# Changing a nanobody, residue by residue, against a stress-response A/B barrel protein

The target is a stress-response A/B barrel domain-containing protein from leotiomyceta.

Target sequence: MASKQIHRVTMFKIPSPVDQKRLIDLYRGLPDRALKDGKRYILSAAVGPTFDDARNQGYTLAAFTMFETEDDMKYYDEQCSEHAEIKKLARSLQIPKPMMVYFQNAL

Starting nanobody, with residues counted in order from the first one shown: QVQLQESGGGLVQPGGSLRLSCAASGSISSIDYLGWYRQPPGKQREWVATISRSGSTKYADSVKGRFAISRDNAKNTVYLQMNDLKPEDTAVYYCNAYTPSLLSWGQGTQVTVSS

Every structure and every change in binding described here was computed, not measured in a laboratory.

## Arginine in place of Tyr98

The mutant with arginine in place of Tyr98 is predicted to be a weaker binder than the starting design. Tyr98 sits in CDR3, the third of the nanobody's variable loops. In the starting design its side chain lies against the target's Val18, Lys21 and Arg22, all on a helix, and it hydrogen-bonds to the target's Asp25. For the arginine mutant the model gives no placement reliable enough to read contacts from. A likely reason for the drop is charge: arginine brings a positive group towards Lys21 and Arg22, which are positive themselves, and it gives up the aromatic ring. The starting design stays as the template.

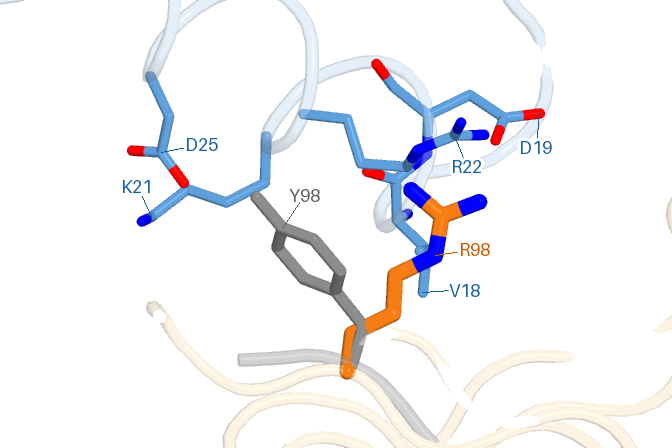
Arginine in place of Tyr98, laid onto the earlier design's pose, with the old side chain in gray, the new one in orange and the target's Val18, Asp19, Lys21, Arg22 and Asp25 in blue. Each close-up shows one of several predicted models, with close polar atoms joined by dashes; the text follows the consensus of the predictions, so the two can differ.

## Phenylalanine in place of Thr50

With phenylalanine in place of Thr50, predicted affinity is higher. Position 50 is in CDR2, where threonine rests against the target's Pro17 alone. Phenylalanine keeps that contact and adds one with Val18. Nearby, the binder's Tyr33 now also meets Pro17, and its Tyr37 meets Ser16. Pro17 and Val18 are both nonpolar, so a large hydrophobic ring probably suits them better than threonine's small, partly polar side chain. Phe50 is carried forward in the new template.

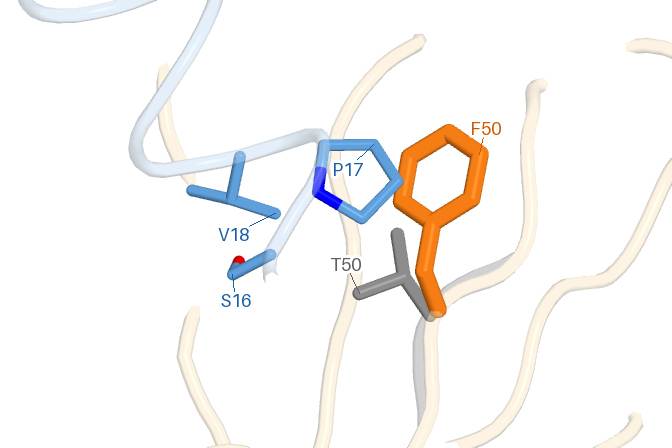
Phenylalanine in place of Thr50, with the target's Ser16, Pro17 and Val18.

## Valine in place of Leu34 and asparagine in place of Tyr98

This mutant takes two changes at once, valine in place of Leu34 and asparagine in place of Tyr98, and it is far inferior to the template by the score. Leu34, in CDR1, only grazes the target's Val18. Tyr98 does much more: in the current template it touches Val18, Lys21, Arg22 and Asp25, and keeps its hydrogen bond to Asp25. The mutant's own pose is too uncertain to show what replaces these contacts. Asparagine is polar but small and has no ring, so it probably cannot cover the same surface. Still, the two changes came together, and their shares of the loss can't be separated. The template is unchanged.

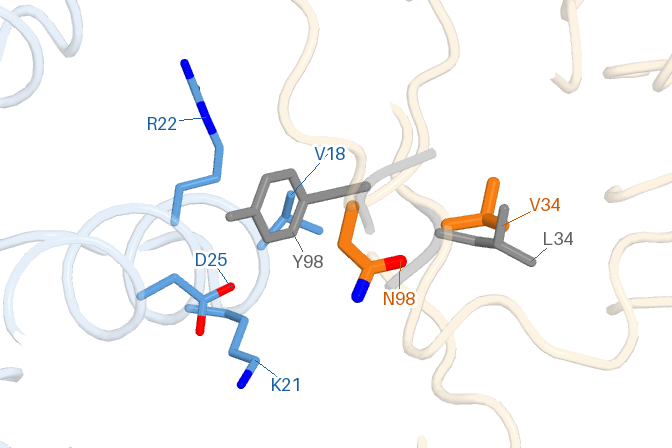
Asparagine in place of Tyr98 and valine in place of Leu34, laid onto the earlier design's pose, with the target's Val18, Lys21, Arg22 and Asp25.

## Alanine in place of Tyr33

Alanine in place of Tyr33 is expected to make a much weaker binder. Tyr33 is a CDR1 residue whose side chain lies against three neighbours on the target: Pro17, Val18 and Lys21. Alanine keeps only a single methyl group, far too small to span all three, which probably accounts for the loss. The model does not settle on a dependable pose for the mutant, so its remaining contacts are unknown. Tyr33 stays in the template.

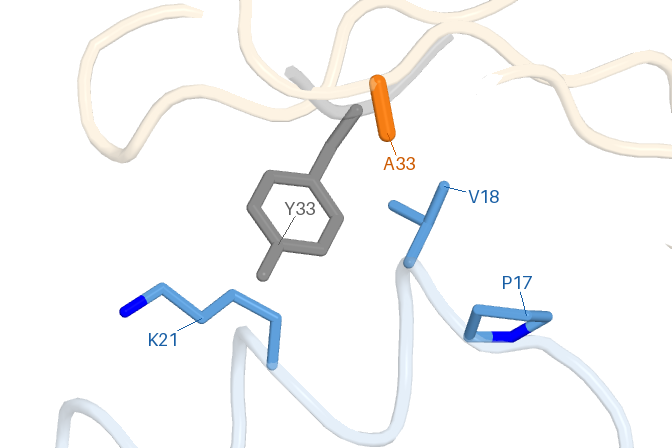
Alanine in place of Tyr33, laid onto the earlier design's pose, with the target's Pro17, Val18 and Lys21.

## Leucine in place of Phe50 and proline in place of Lys58

Combining leucine in place of Phe50 with proline in place of Lys58 is predicted to be very harmful. Both positions belong to CDR2 and both meet the target's Pro17; Phe50 reaches Val18 as well. Leucine is still hydrophobic but lacks the flat ring, while proline loses lysine's long chain and stiffens the backbone. Either change could weaken this patch, and the trial does not show which one matters more. No trustworthy pose emerges for the mutant, and the template keeps Phe50 and Lys58.

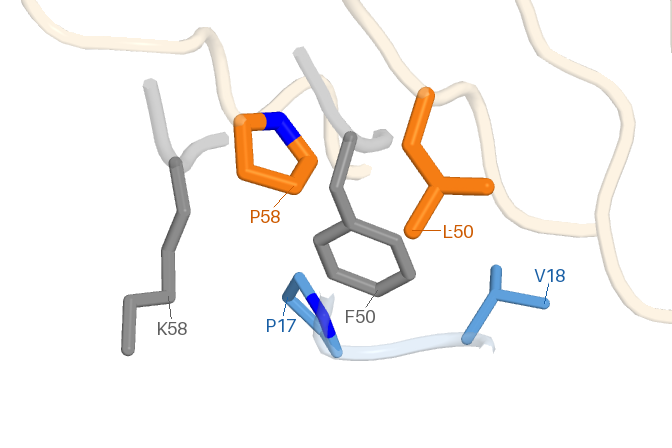
Leucine in place of Phe50 and proline in place of Lys58, with the target's Pro17 and Val18.

## Glutamine in place of Tyr33 and isoleucine in place of Leu103

The mutant carrying glutamine in place of Tyr33 and isoleucine in place of Leu103 has a much lower predicted affinity. Tyr33 covers the target's Pro17, Val18 and Lys21, while Leu103, in CDR3, rests on Arg22. Glutamine can form hydrogen bonds, but it has no aromatic ring to lay over the nonpolar Pro17 and Val18. Isoleucine is a much milder swap, close to leucine in size and character. That makes position 33 the likelier source of trouble, though the pair was never split. The pose is unreliable, and neither change is kept.

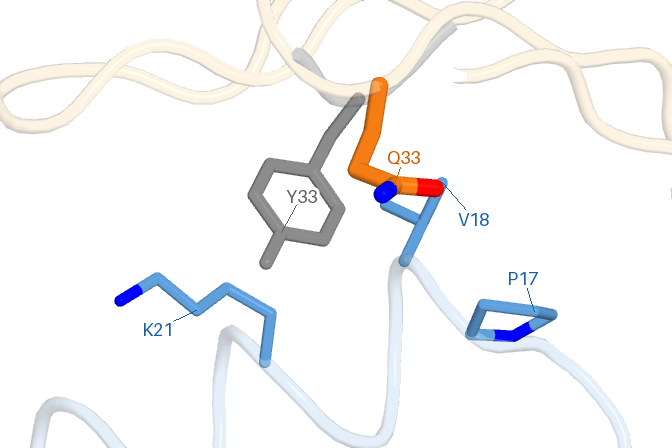
Glutamine in place of Tyr33, laid onto the earlier design's pose, with the target's Pro17, Val18 and Lys21.

## Serine in place of Arg53 and methionine in place of Ser101

Serine in place of Arg53, together with methionine in place of Ser101, gives a mutant that is superior to the template by the score. Position 53 is in CDR2 and position 101 in CDR3. Neither residue has a lasting contact with the target before the change, and neither gains one after it. The contacts therefore do not explain the improvement, and nothing here says whether one change or both bring it about. Ser53 and Met101 both enter the new template.

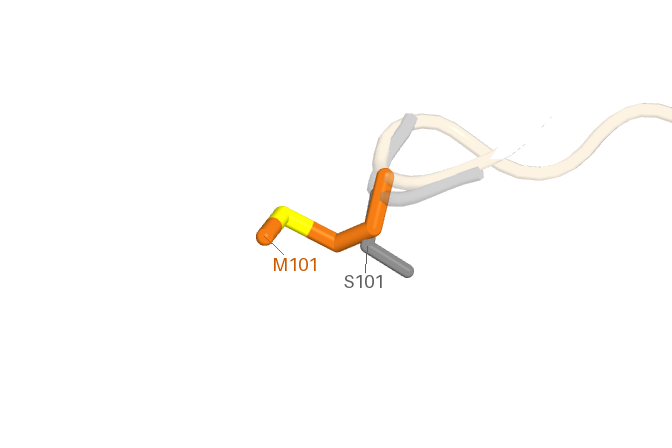
Methionine in place of Ser101, with no target residue close enough to be drawn.

## Phenylalanine in place of Tyr33 and leucine in place of Phe50

When phenylalanine in place of Tyr33 is paired with leucine in place of Phe50, the modelled interaction gets much weaker. The first change removes only a hydroxyl group and leaves the ring that faces the target's Pro17, Val18 and Lys21. The second removes a ring that faces Pro17 and Val18. It is tempting to blame the leucine, since the other swap is so small, but tyrosine's hydroxyl may matter too, and the trial cannot tell. The mutant's pose is not dependable. Tyr33 and Phe50 remain.

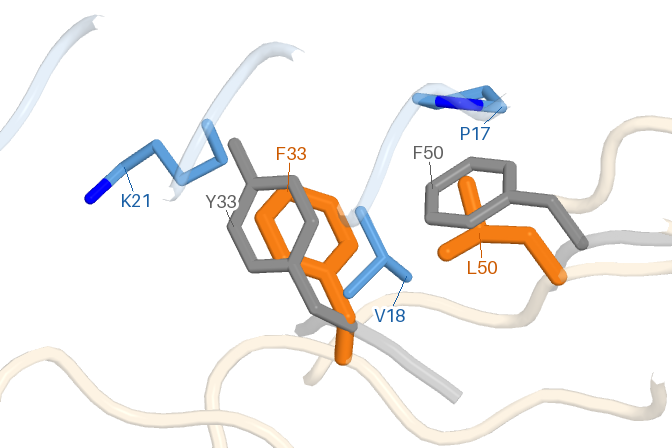
Phenylalanine in place of Tyr33 and leucine in place of Phe50, with the target's Pro17, Val18 and Lys21.

## Threonine in place of Phe50 and aspartate in place of Thr99

Returning threonine to position 50 in place of Phe50, with aspartate in place of Thr99, is predicted to be strongly harmful. Phe50 holds the contacts with the target's Pro17 and Val18, and threonine offers less hydrophobic surface for both. Thr99, in CDR3, has no lasting contact with the target, but aspartate adds a negative charge to a loop that works close to the target's Asp25. Both effects are plausible, and they are not separated here. The model offers no firm pose, and the template stands.

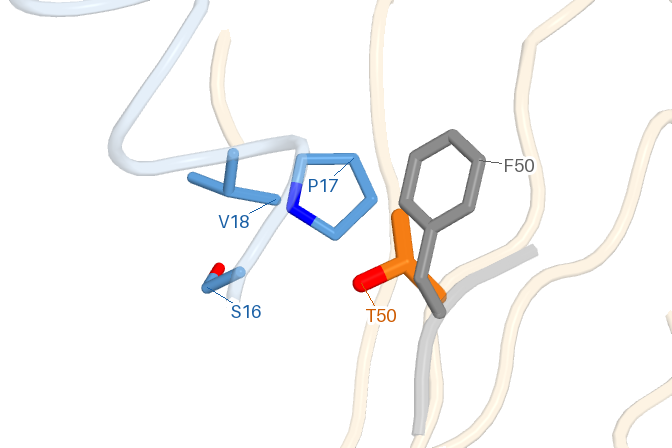
Threonine in place of Phe50, with the target's Ser16, Pro17 and Val18.

## Tryptophan in place of Phe50

Tryptophan in place of Phe50 is expected to be a weaker binder. This time the change stands alone and the pose can be read. Phenylalanine touches the target's Pro17 and Val18, whereas tryptophan keeps Pro17 and loses Val18. Tryptophan is aromatic and hydrophobic too, so the likely problem is its greater bulk, which seems to fit less well in this spot. Phe50 stays.

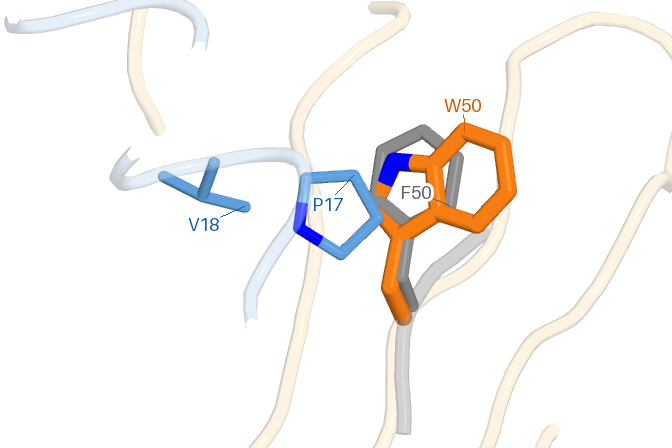
Tryptophan in place of Phe50, with the target's Pro17 and Val18.

## Isoleucine in place of Gly35

Predicted affinity is far lower with isoleucine in place of Gly35. This CDR1 glycine has no side chain and comes only marginally near the target's Val18. Isoleucine might seem a good partner for a valine, but it puts a bulky branched group where there was none, and crowding is the probable cost. With no reliable pose for the mutant, that remains a guess. Gly35 is retained.

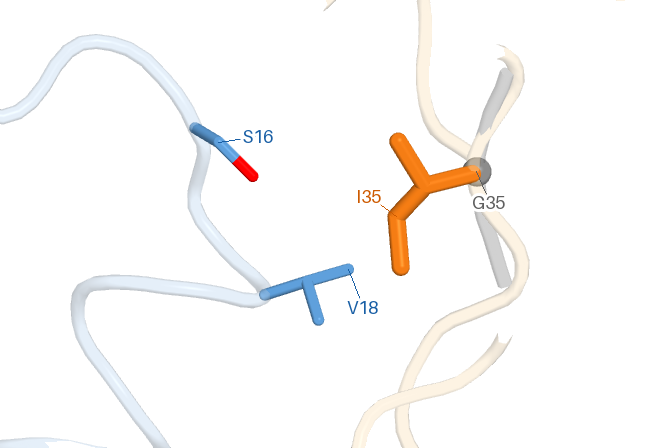
Isoleucine in place of Gly35, laid onto the earlier design's pose, with the target's Ser16 and Val18.

## Aspartate in place of Tyr98

Aspartate in place of Tyr98 is predicted to be severely harmful. In the template, Tyr98 lies against the target's Val18, Lys21, Arg22 and Asp25 and hydrogen-bonds to Asp25. Aspartate could in principle attract Lys21 and Arg22, but it is short, has no ring, and brings a negative charge close to the negative Asp25. Those drawbacks probably outweigh the attraction. The mutant's pose is too unsure to check this, and Tyr98 is kept.

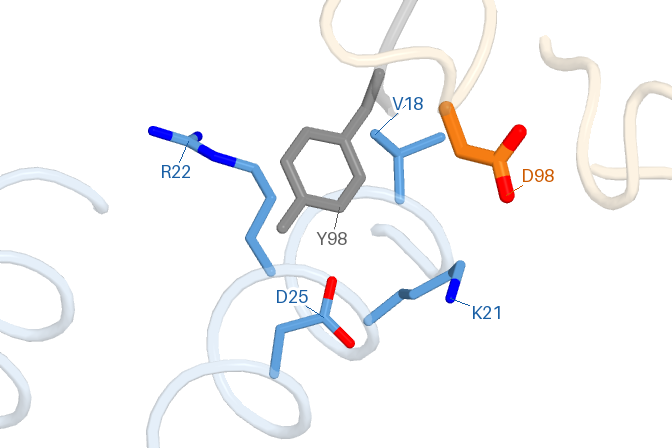
Aspartate in place of Tyr98, with the target's Val18, Lys21, Arg22 and Asp25.

## Histidine in place of Pro100

The modelled interaction gets stronger with histidine in place of Pro100. Pro100, in CDR3, makes only marginal contact with the target's Asp25, and histidine makes no lasting contact at all. Tyr98, close by in the same loop, even loses its touch on Val18, though it keeps Lys21, Arg22 and Asp25. On contacts alone this would look like a small step back, so they don't explain the gain. His100 joins the template.

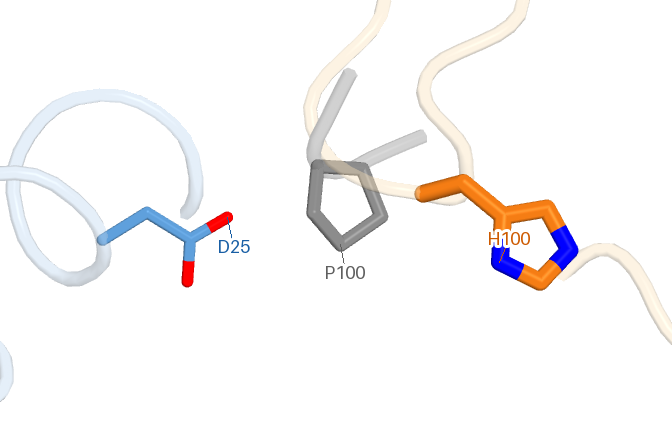
Histidine in place of Pro100, with the target's Asp25.

## Arginine in place of Tyr98, on the newer template

Arginine in place of Tyr98, now tried alongside Phe50, Ser53, His100 and Met101, is far inferior by the score. Tyr98 here touches the target's Lys21, Arg22 and Asp25 and holds its hydrogen bond to Asp25. Arginine could pair with Asp25, yet it would also sit near two positive residues, and that repulsion, along with the lost ring, is the likely reason for the result. Once more the mutant has no dependable pose, and the template keeps its tyrosine.

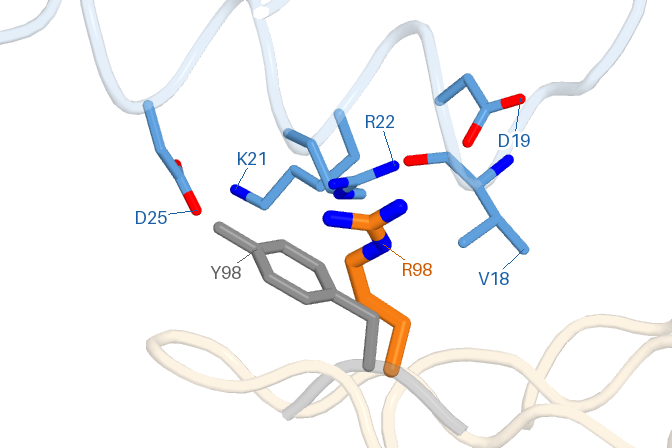
Arginine in place of Tyr98, laid onto the earlier design's pose, with the target's Val18, Asp19, Lys21, Arg22 and Asp25.

## Tyrosine in place of Leu34

Tyrosine in place of Leu34 is predicted to be harmful. The new side chain only brushes the target's Val18, just as leucine did. The differences lie around it: the binder's Tyr33 loses Pro17 and Val18, and Tyr37 loses its hydrogen bond to the target's Asp19, while Tyr98 regains Val18. The larger side chain at 34 probably disturbs its neighbours without earning a useful contact of its own. Leu34 stays.

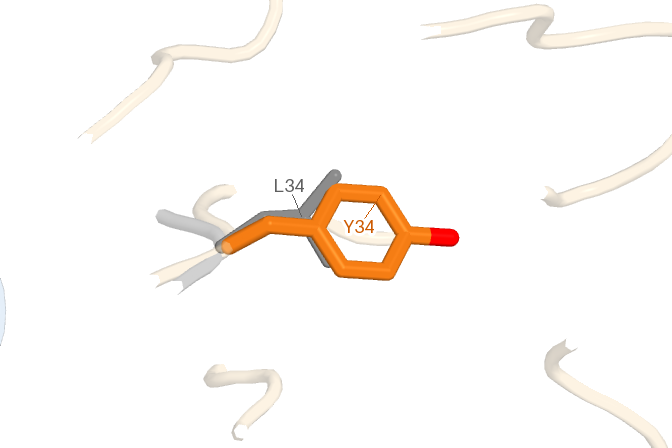
Tyrosine in place of Leu34, with no target residue close enough to be drawn.

## Methionine in place of Leu34 and tryptophan in place of Asn96

A mutant with methionine in place of Leu34 and tryptophan in place of Asn96 is expected to bind much more weakly. Leu34 in CDR1 and Asn96 in CDR3 each have only a faint contact with the target's Val18. Methionine resembles leucine in being hydrophobic and of similar size, whereas tryptophan is far larger than asparagine, so crowding at 96 is the more likely culprit. That is unproven, because the changes came as a pair and the pose is unclear. Neither is adopted.

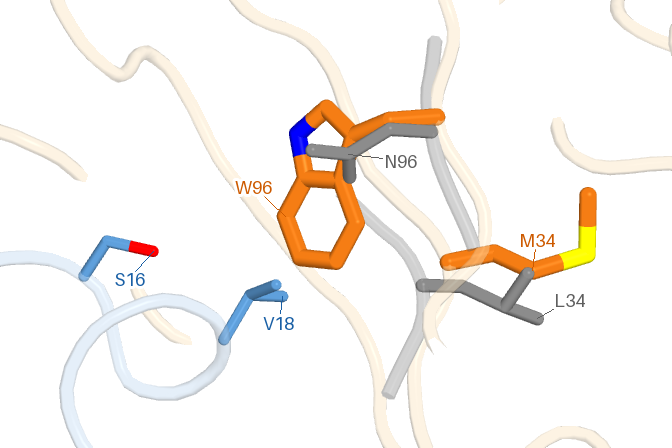
Tryptophan in place of Asn96 and methionine in place of Leu34, laid onto the earlier design's pose, with the target's Ser16 and Val18.

## Threonine in place of Phe50 and proline in place of His100

Threonine in place of Phe50 and proline in place of His100 restore the starting residues at both positions, and predicted affinity falls sharply. Phe50 touches the target's Pro17 and Val18; His100 has no lasting contact. The loss agrees with the earlier gains at these two positions, and less hydrophobic surface at 50 is a reasonable part of the explanation, but the shares are not isolated. The model gives no firm pose, and Phe50 and His100 stay.

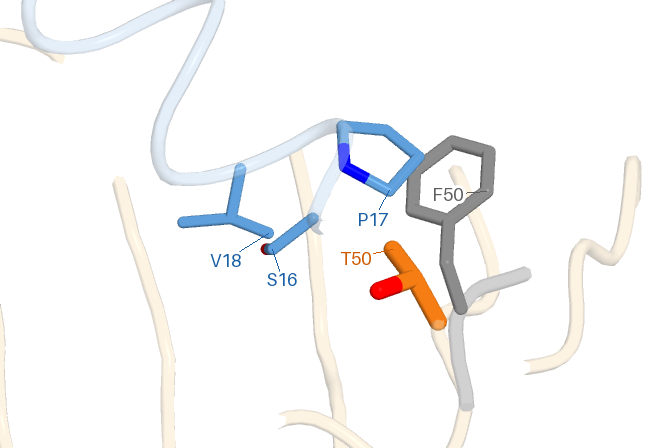
Threonine in place of Phe50, with the target's Ser16, Pro17 and Val18.

## Lysine in place of Tyr33

Lysine in place of Tyr33 makes the modelled interaction much weaker. Tyrosine spreads over the target's Pro17, Val18 and Lys21. Lysine is long enough to reach out but has no ring, and its positive charge would probably be repelled by Lys21. The mutant's pose cannot be trusted in detail. The template keeps Tyr33.

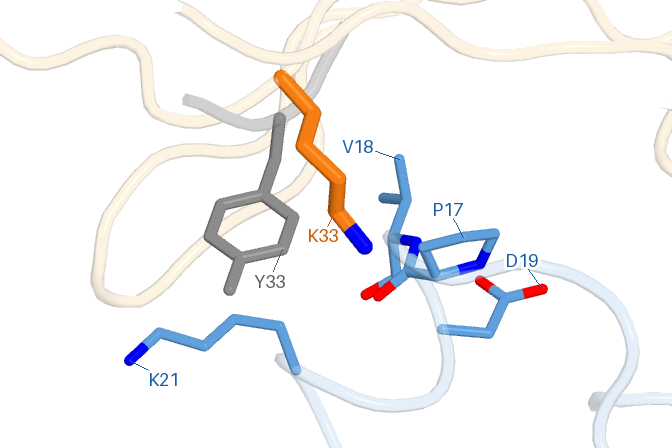
Lysine in place of Tyr33, laid onto the earlier design's pose, with the target's Pro17, Val18, Asp19 and Lys21.

## The best design

The overall best is the template left standing after the lysine trial. It differs from the start by phenylalanine at 50, serine at 53, histidine at 100 and methionine at 101, and it is predicted to be a far stronger binder than the starting design. The model is moderately confident in its interface.

Best design: QVQLQESGGGLVQPGGSLRLSCAASGSISSIDYLGWYRQPPGKQREWVAFISSSGSTKYADSVKGRFAISRDNAKNTVYLQMNDLKPEDTAVYYCNAYTHMLLSWGQGTQVTVSS

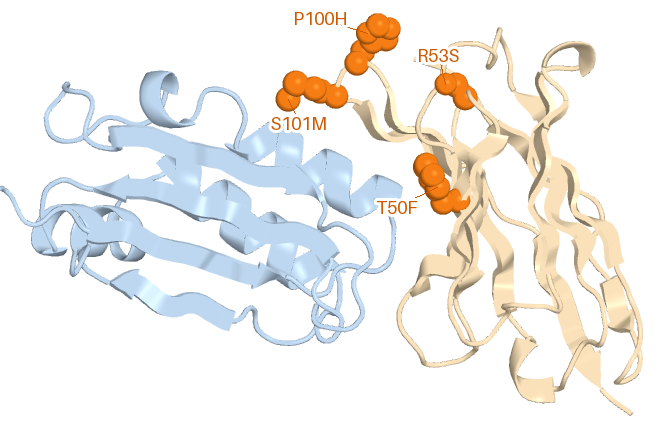
The whole final complex, with the target in pale blue, the binder in pale orange and the side chains that differ from the start as orange spheres.

## What this target wants from a binder

The predictions favor a binder that lays aromatic side chains along the target's helix from Pro17 to Asp25. Position 33 should stay tyrosine: alanine and lysine each fail alone, and glutamine and phenylalanine fail in pairs, so the value of its hydroxyl is still open. Position 98 should also stay tyrosine, which combines a ring with a hydrogen bond to Asp25. Arginine and aspartate both do worse there, as does asparagine in a pair, so a charge of either sign is best avoided between Lys21, Arg22 and Asp25.

Position 50 wants a hydrophobic ring of moderate size to meet Pro17 and Val18. Phenylalanine beats both threonine and tryptophan in single changes, and leucine appears only in losing pairs.

Next to these contacts, space seems tight. Large additions at 34 and 35 are predicted to cost affinity, and tryptophan at 96 is suspect, though it was tried only with a second change. Serine at 53, methionine at 101 and histidine at 100 are worth keeping on the strength of the predictions, even though contacts do not explain their benefit and the first two were never separated.

Other positions carry contacts but remain poorly tested. Tyr37 hydrogen-bonds to Ser16 and Asp19, Trp47 covers Pro15, Ser16 and Pro17, and Gln44 meets Gln94; none of them was varied. Lys58 on Pro17 and Leu103 on Arg22 were changed only alongside a more central residue. Keeping all five is the cautious choice.